The starting design, an 81-residue minibinder, sat with its first two helices against a largely helical face of the target, a bacterial protein of the chromate resistance exported family.

Target sequence: MKWVTRERPKIDRIACPWLIARFIDKEPEFLYKPTASVLQVAQDTGAIPYDVRGVELTHDGDLCSFDAFLKKYELTDPALQQLTVIVRGADTSRLDLAPQSAGL

Starting design: GPSLIEPMFELLVFIIRDFKAGKISGEDGAEAIVELFKAAEVRKYAEQIKKNPEYKDEILDFFKNIPKLREYYEKLLKELN

In silico complex, binder last:
């Protein structure tokens, strides 16, 4: 299955592909595109977008994209629940206000 | 805790393999690894390398060539001796 997110991945966007490959999708393909192109690439290729504004699998308040994956795919393993705290802490310190559309 | 180090070690290896596959830059990979090494002691990663020696050369070769990881590289070498 194809998955697409923005270029220049940080720990949160590297952790999500690891989680996908390990627990969700046996044959994943990961695409990294400019932020403005991610949704168009998702439409054109059938890839599932993540960690961009306006999609299901993204940050929500204090929760990071990794949390969204754990929720959607019902991944309740205690080690993953502890790992998301580390990823969330790193992601929260690096959240910027540069959404898919420039100038928010 | 000790149970948490296993997925963190898997993620460390995944980052290095993503770099080798051309999916991320060495700088972005190193920045992500710095976050992992802030969250757990170098000694715990060295213990995982000892348990999984097939990854040792791959990990050390990556760290050796990245200035941002030099202090972690030297600490890993100390723990593995």
């Amino acid at each position: 299955m194809k998955w697409v997110t923005r270029e220049r991945p940080k720990i949160d966007r590297i952790a999500c592909p690891w989680l996908i490959a390990r627990f969700i999708d046996k044959e994943p393909e990961f695409l990294y595109k400019p932020t403005a192109s991610v949704l168009q690439v998702a439409q054109d290729t059938g890839a599932i977008p993540y960690d961009v504004r306006g999609v299901e699998l993204t940050h929500d308040g204090d929760l990071c994209s990794f949390d969204a994956f754990l929720k959607k795919y019902e991944l309740t393993d205690p080690a993953l629940q502890q790992l998301t705290v580390i990823v969330r802490g790193a992601d929260t310190s690096r959240l910027d206000l540069a959404p898919q559309s420039a100038g928010l | 805790g000790p149970s948490l180090i296993e997925p963190m070690f898997e993620l460390l290896v995944f980052i290095i393999r993503d770099f080798k596959a051309g999916k991320i830059s060495g700088e972005d990979g190193a920045e992500a690894i710095v976050e992992l090494f802030k969250a757990a002691e170098v000694r715990k990663y060295a213990e995982q390398i000892k348990k999984n020696p097939e990854y040792k050369d791959e990990i050390l070769d990556f760290f050796k060539n990245i200035p941002k990881l030099r202090e972690y590289y030297e600490k890993l070498l100390k723990e593995l001796n």

All structures and outcomes described here were computed, with each design judged at its predicted interface, and none was measured.

From the binder's first helix, Leu4 and Met8 lay against the target's Ile86, while Pro7, Glu10, Leu11 and Phe14 gathered around the target's Trp18. From the second helix, Ala32, Glu35 and Leu36 covered the target's Ile11. Salt bridges flanked these nonpolar contacts, joining binder Glu10 to target Arg22, and binder Asp28 and Glu31 to target Lys10. This was the initial working design.

The first design carried Glu10→Tyr, replacing a first-helix glutamate that lay against the target's Trp18 and paired with its Arg22. On this prediction, the substitution would make binding weaker. The tyrosine only grazed those two residues, and binder Glu35 lost touch with target Ala90. An uncharged ring was probably a poor exchange for a carboxylate beside an arginine.

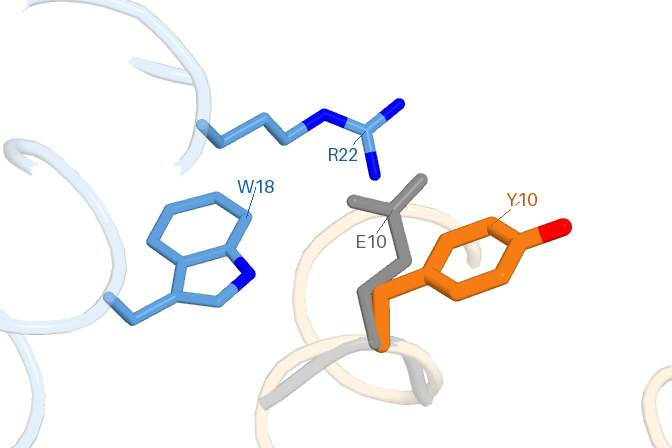
Glu10→Tyr beside target Trp18 and Arg22, with the old side chain in gray, the new one in orange and target residues in blue. These views use one predicted model apiece and draw its polar contacts as dashes; some don't hold up in repeat predictions, and the text doesn't count them.

The next design combined Glu10→Arg, Asp28→Glu and Gln48→Glu. Glu10 had paired with target Arg22 and Asp28 with target Lys10, while Gln48, in the third helix, had no consistent contact. The set was predicted to be strongly unfavorable for binding, and the binder could not be placed reliably. Repulsion between the new arginine and Arg22 was plausible, but the three changes could not be separated.

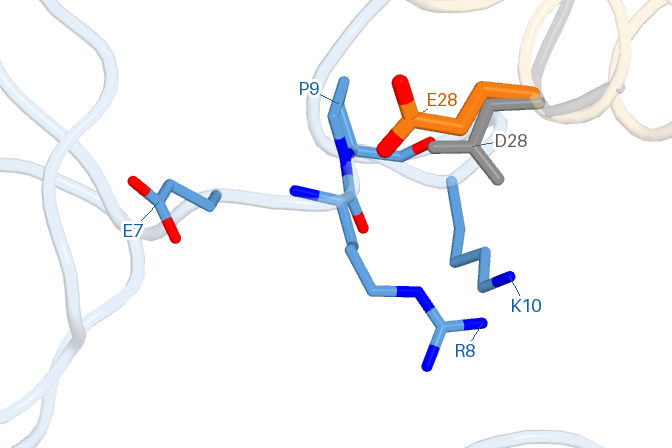
Asp28→Glu near target Arg8, Pro9 and Lys10, with the variant laid onto the earlier design's pose.

Glu31→Trp replaced a second-helix residue that formed salt bridges with the target's Lys10 and Arg94. The variant was expected to lose affinity for the target. The tryptophan found no lasting partner, and neighboring Asp28 also lost its bridge to Lys10. This basic edge of the site seemed to offer an indole little to rest on.

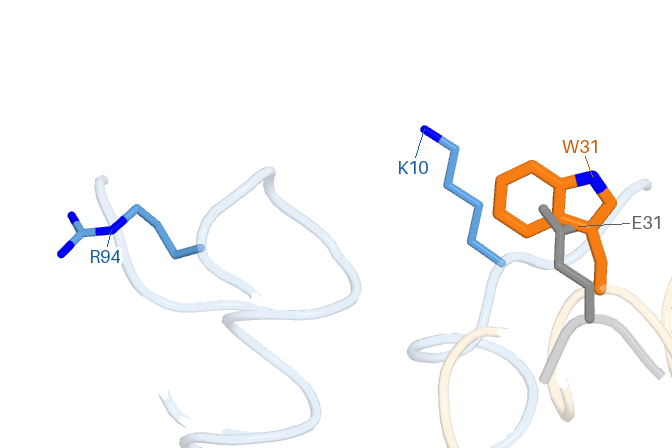
Glu31→Trp with target Lys10 and Arg94.

Glu35→Tyr came one helical turn further along, where the glutamate had rested against the target's Ile11 and Ala90. Modelled binding improved. The tyrosine kept those contacts, reached target Ile86, Gly89 and Leu95, and hydrogen-bonded to the backbone of Ile86 and Ala90. Its ring probably covered this nonpolar patch more fully while its hydroxyl engaged the main chain. This became the working design.

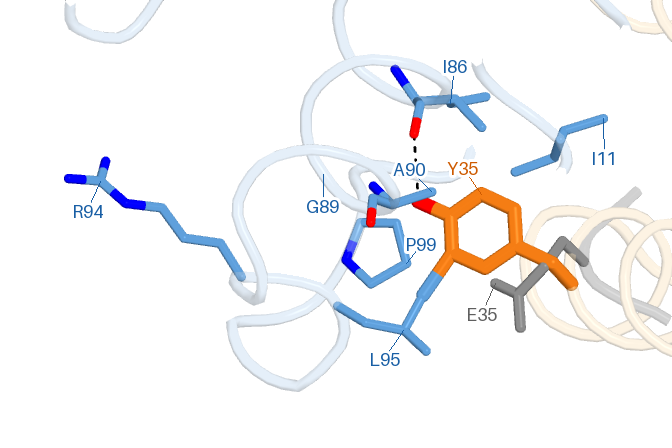
Glu35→Tyr among target Ile11, Ile86, Gly89, Ala90 and Leu95.

Glu10→Lys, Ile24→Leu and Glu31→Trp were then made together. Glu10 had been hydrogen-bonded to target Trp18 and paired with Arg22, the loop residue Ile24 had touched target Pro9, and Glu31 had paired with target Lys10. The predicted interaction was severely undermined, and no dependable binding arrangement emerged. Removing acids from both flanks was a likely cause, though the leucine's part was unknown.

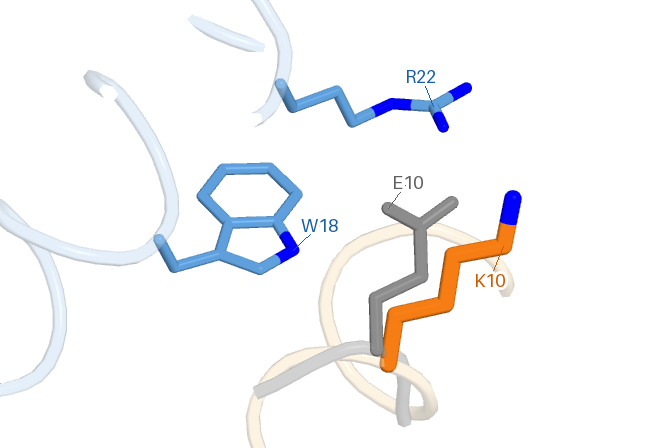
Glu10→Lys beside target Trp18 and Arg22.

Another design joined Pro2→Ala, Leu4→Ser and Ile24→Val. In the working design, Pro2 touched target Ala79, Leu4 lay across target Gln82, Leu83 and Ile86, and Ile24 met target Pro9. On this prediction, the changes would make binding much weaker. Ala2 had no regular partner, and Val24 met target Ile14 instead. Ser4 touched Ala79 and hydrogen-bonded to Gln82 but left Leu83 and Ile86, while binder Tyr35 also lost Ile86. Shrinking all three side chains probably cost more nonpolar contact than the new bond repaid.

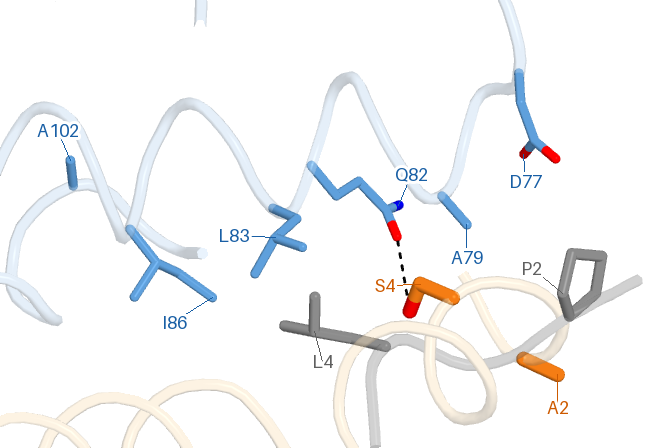
Leu4→Ser and Pro2→Ala near target Ala79, Gln82, Leu83 and Ile86.

Glu31→Val changed only the glutamate paired with target Lys10. It was computed to be strongly unfavorable for binding. The valine did not engage the target, and binder Leu11, Phe14 and Tyr35 each lost a nonpolar contact. As with tryptophan, a hydrophobic residue seemed ill suited beside the lysine, and valine's modest helix propensity may have added to the cost.

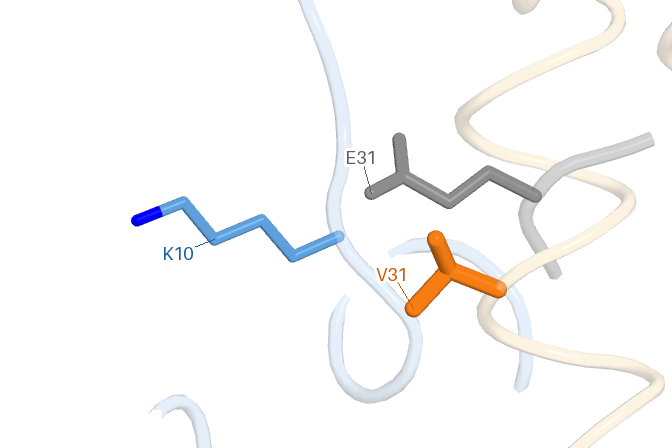
Glu31→Val beside target Lys10.

Lys44→Leu altered a third-helix residue that touched the target's Leu104. The variant was expected to keep about the affinity of the working design, and it was not carried forward. The leucine made no persistent contact, suggesting that this position mattered little. The bridge from binder Glu31 to target Lys10 also disappeared, so losing that bridge probably did not fully explain the earlier results at position 31.

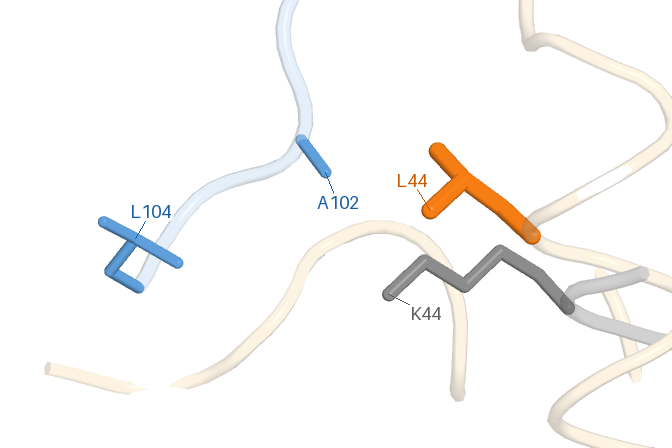
Lys44→Leu near target Ala102 and Leu104.

Gly29→Ala, Tyr35→Glu and Lys44→Leu followed as a set. Gly29, in the second helix, had no regular target partner, Tyr35 spanned the patch around target Ile86 and Ala90, and Lys44 touched target Leu104. Predicted binding deteriorated. Glu35 retained only target Ile11, and neither Ala29 nor Leu44 engaged the target. Since Lys44→Leu alone had been neutral, the missing tyrosine was the likeliest cause, although Ala29 was never tested separately.

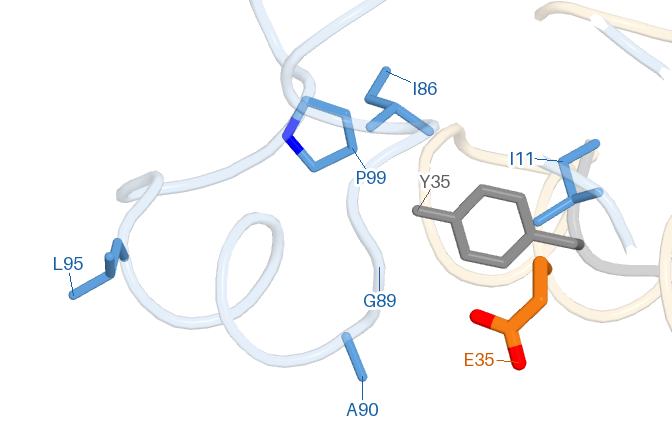
Tyr35→Glu among target Ile11, Ile86, Gly89, Ala90 and Leu95.

The next combination was Phe14→Ile, Glu31→Asp and Leu36→Asn. Phe14 had nestled against the target's Ile14, Pro17 and Trp18, Glu31 had paired with its Lys10, and Leu36 had covered its Ile11. With these made, the modelled interaction was badly undermined, leaving the binder's position uncertain. The lost ring, the shorter acid and the polar amide at a hydrophobic site could each have contributed.

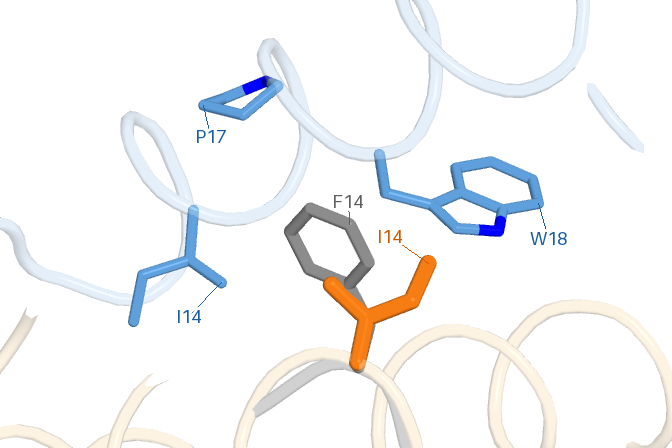
Phe14→Ile near target Ile14, Pro17 and Trp18, with the variant laid onto the earlier design's pose.

Pro2→Asp was paired with Leu11→Gln. Pro2 had touched target Ala79, and Leu11 had sat centrally against target Ala15, Trp18 and Leu83. On this prediction, the pair would make binding far weaker, and no trustworthy complex was obtained. Burying a polar glutamine among nonpolar residues seemed the likelier problem, but the aspartate could not be excluded.

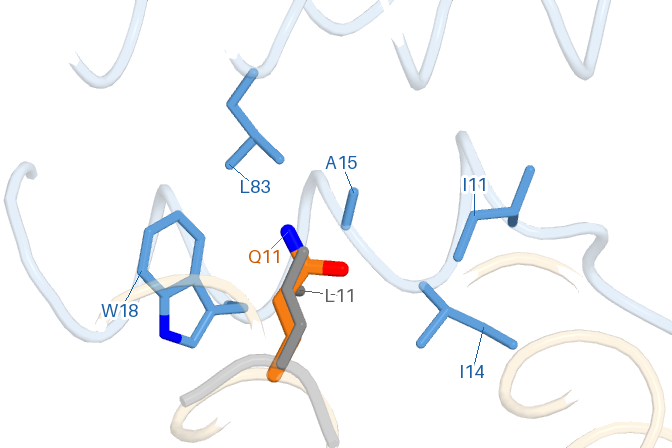
Leu11→Gln among target Ile11, Ile14, Ala15, Trp18 and Leu83.

Pro7→Ala and Glu10→Asp changed two first-helix residues lying against the target's Trp18, with Glu10 also hydrogen-bonded to it and paired with Arg22. Together they were predicted to be favorable for binding. Ala7 still touched Trp18, and Asp10 kept the hydrogen bond and salt bridge. A few nonpolar contacts were lost, so the contacts did not explain the gain. Alanine may have steadied the helix, or the shorter acid may have held its partners more rigidly. Both substitutions entered the working design.

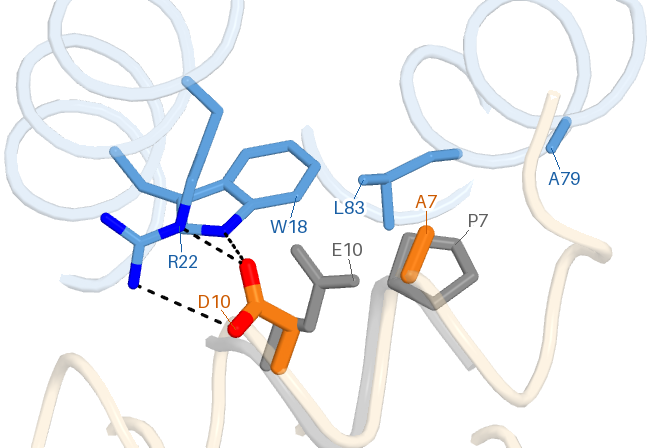
Glu10→Asp and Pro7→Ala near target Trp18, Arg22, Ala79 and Leu83.

Met8→Asn, Asp10→Gln and Asp28→Tyr came next. Met8 had rested on target Ile86, Asp10 had held target Trp18 and Arg22, and Asp28 now only brushed target Arg8, Pro9 and Ile14. The variant was expected to lose much of its affinity. The binder shifted, bringing Tyr28 against Trp18 with a hydrogen bond to its backbone, while Asn8 and Gln10 made only glancing contacts. Giving up a hydrophobic contact and a salt bridge together may have dislodged it, though the tyrosine could also have drawn it away.

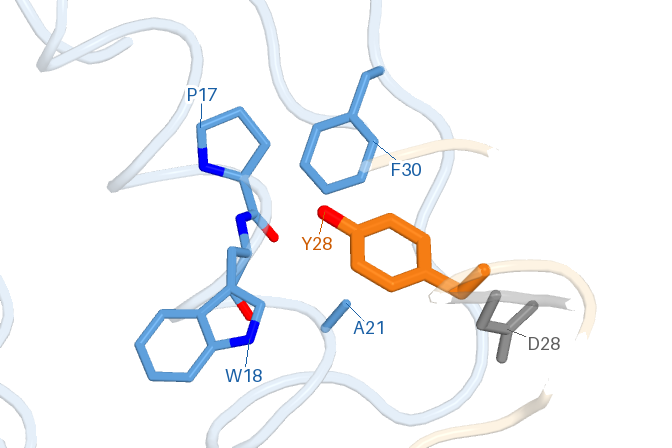
Asp28→Tyr near target Pro17, Trp18, Ala21 and Phe30, with the old binder laid onto the new pose.

Ser3→Leu and Phe14→Ala replaced a loop serine that skimmed target Ala79 and the ring that lay against target Pro17 and Trp18. Computed binding deteriorated sharply. Leu3 remained as marginal as the serine, and Ala14 only grazed the target's Ile14. The lost ring was the probable cause, since a methyl group could not cover the same surface.

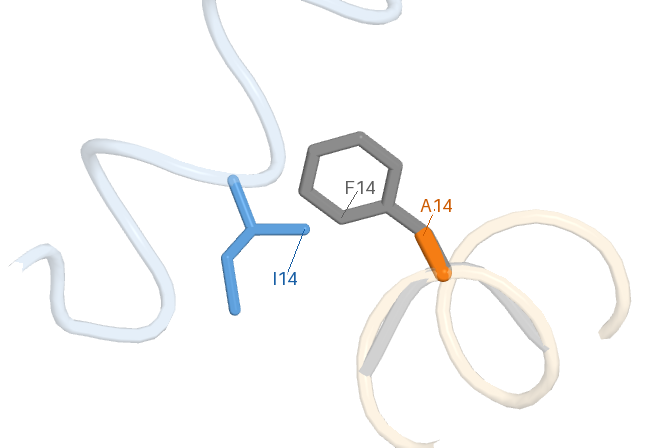
Phe14→Ala beside target Ile14, with the old binder laid onto the new pose.

Asp28→Glu, now alone, lengthened the second-helix acid that brushed target Arg8, Pro9 and Ile14. The predicted interaction was preserved much as in the working design, which stayed unchanged. The glutamate settled against Arg8 without evident benefit. This rim position apparently accepted either acid, making the substitution an unlikely cause of the earlier loss alongside Glu10→Arg.

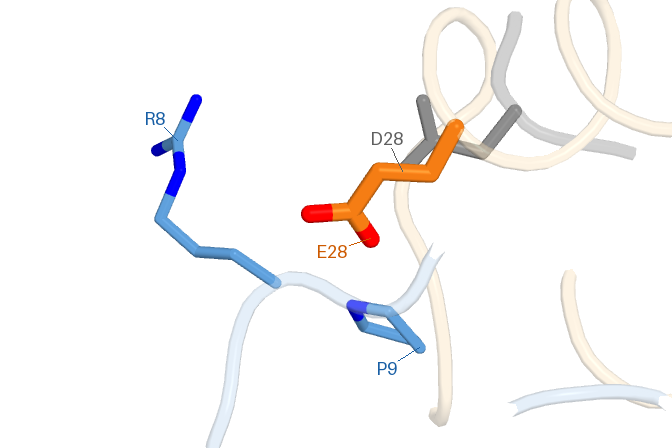
Asp28→Glu beside target Arg8 and Pro9.

Tyr35→Glu was then combined with Lys38→Asn. The tyrosine had touched target Ile86, Gly89 and Ala90 and made its backbone hydrogen bonds, while Lys38, also in the second helix, had no stable contact. On this prediction, the pair would make binding about the same, and it was not kept. Glu35 lay against target Ile11 and Ala90, and Asn38 remained unengaged. The tyrosine may have mattered less in this background, where it no longer reached target Leu95, or Asn38 may have compensated indirectly.

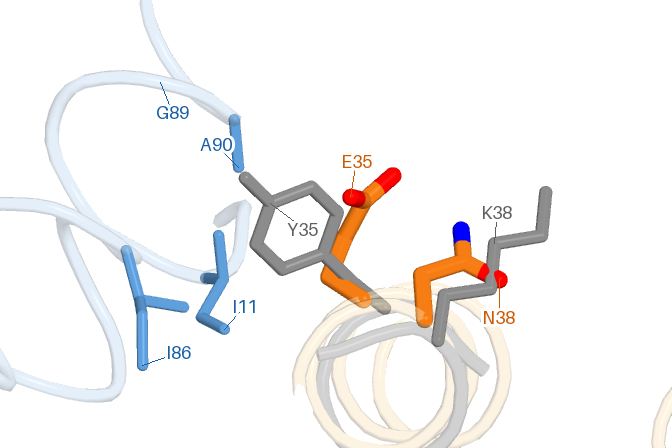
Tyr35→Glu and Lys38→Asn near target Ile11, Ile86, Gly89 and Ala90.

Ala7→Leu, Lys23→Tyr and Tyr35→Val were made together. Ala7 had touched target Trp18, the loop residue Lys23 had skimmed target Phe30, and Tyr35 had contacted target Ile86, Gly89 and Ala90. The set was computed to be favorable for binding. Leu7 extended from Trp18 to target Ala79 and Leu80, and Tyr23 met target Tyr32. Val35 covered target Ile11 and Ala90 without the backbone hydrogen bonds. Broader nonpolar contact probably explained the gain, though no single substitution could be credited. All three joined the working design.

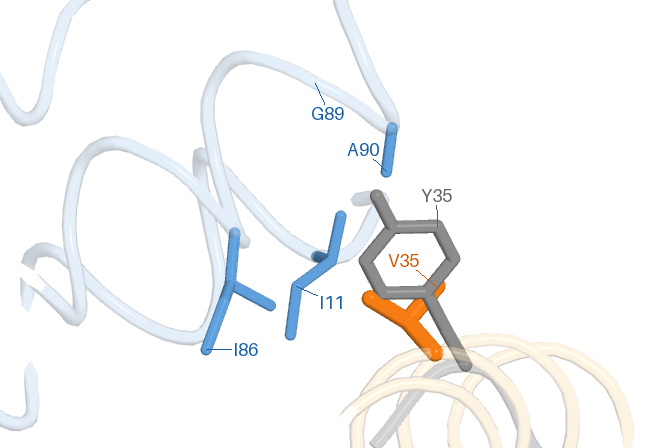
Tyr35→Val among target Ile11, Ile86, Gly89 and Ala90.

Asp10→Lys reversed the charge of the residue hydrogen-bonded to target Trp18 and paired with Arg22. The variant was expected to lose affinity and was not kept. The lysine lay against Trp18 but made neither polar interaction, and binder Asp28 lost a bridge to the target's Lys10. As with the earlier tyrosine, the result suggested that Arg22 favored an acidic partner.

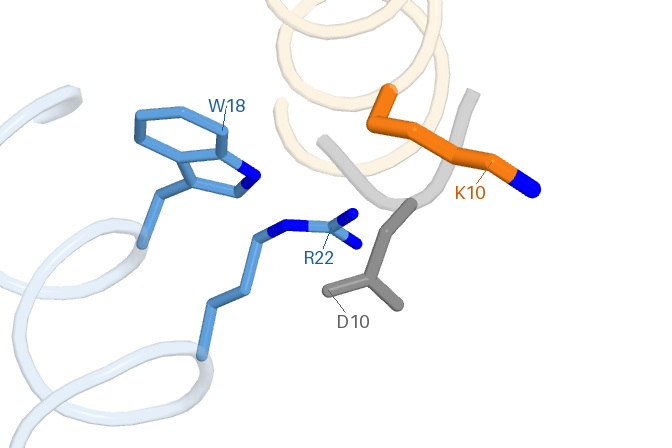
Asp10→Lys beside target Trp18 and Arg22.

The best design overall therefore differed from the start by Pro7→Leu, Glu10→Asp, Lys23→Tyr and Glu35→Val. Its interface was modelled with confidence, and its predicted binding was far better than that of the starting design.

Final design: GPSLIELMFDLLVFIIRDFKAGYISGEDGAEAIVVLFKAAEVRKYAEQIKKNPEYKDEILDFFKNIPKLREYYEKLLKELN

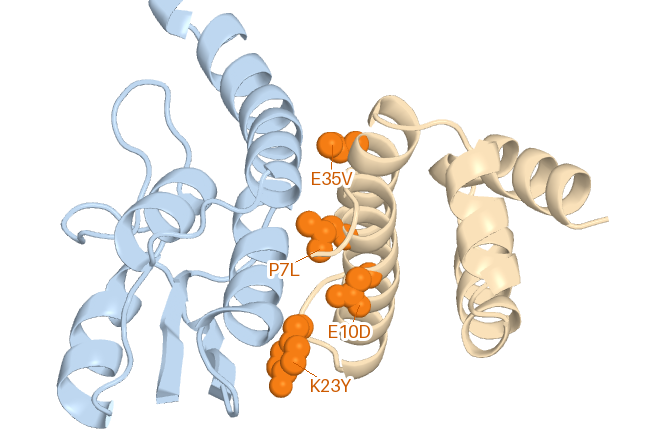
The whole final complex, with the target in pale blue, the binder in pale orange and the side chains that differ from the start as orange spheres.

For this target, the predictions favored a hydrophobic stripe along the binder's first helix. Leu4 and Met8 covered target Ile86, Leu7 and Leu11 lay against target Trp18, the Phe14 ring met target Pro17 and Trp18, and Ile15 touched target Ile14. Designs with small or polar replacements at binder positions 4, 8, 11 or 14 all fared much worse, though each carried other substitutions too.

Around that stripe, the predictions favored Ala32 against target Ile11, with Tyr23 and Ile24 reaching target Tyr32 and Pro9 from the loop. Binder position 35 was more permissive: tyrosine helped in the starting background, but the best design used valine. Position 44 appeared to offer little.

At the flanks, the predictions favored acids facing the target's basic residues: aspartate or glutamate at binder position 10 for target Trp18 and Arg22, glutamate at 31 for target Lys10, and either acid at 28. They argued against a basic or uncharged side chain at binder position 10, a hydrophobic one at 31, and any thinning of the nonpolar cover over the target's Trp18 and Ile86.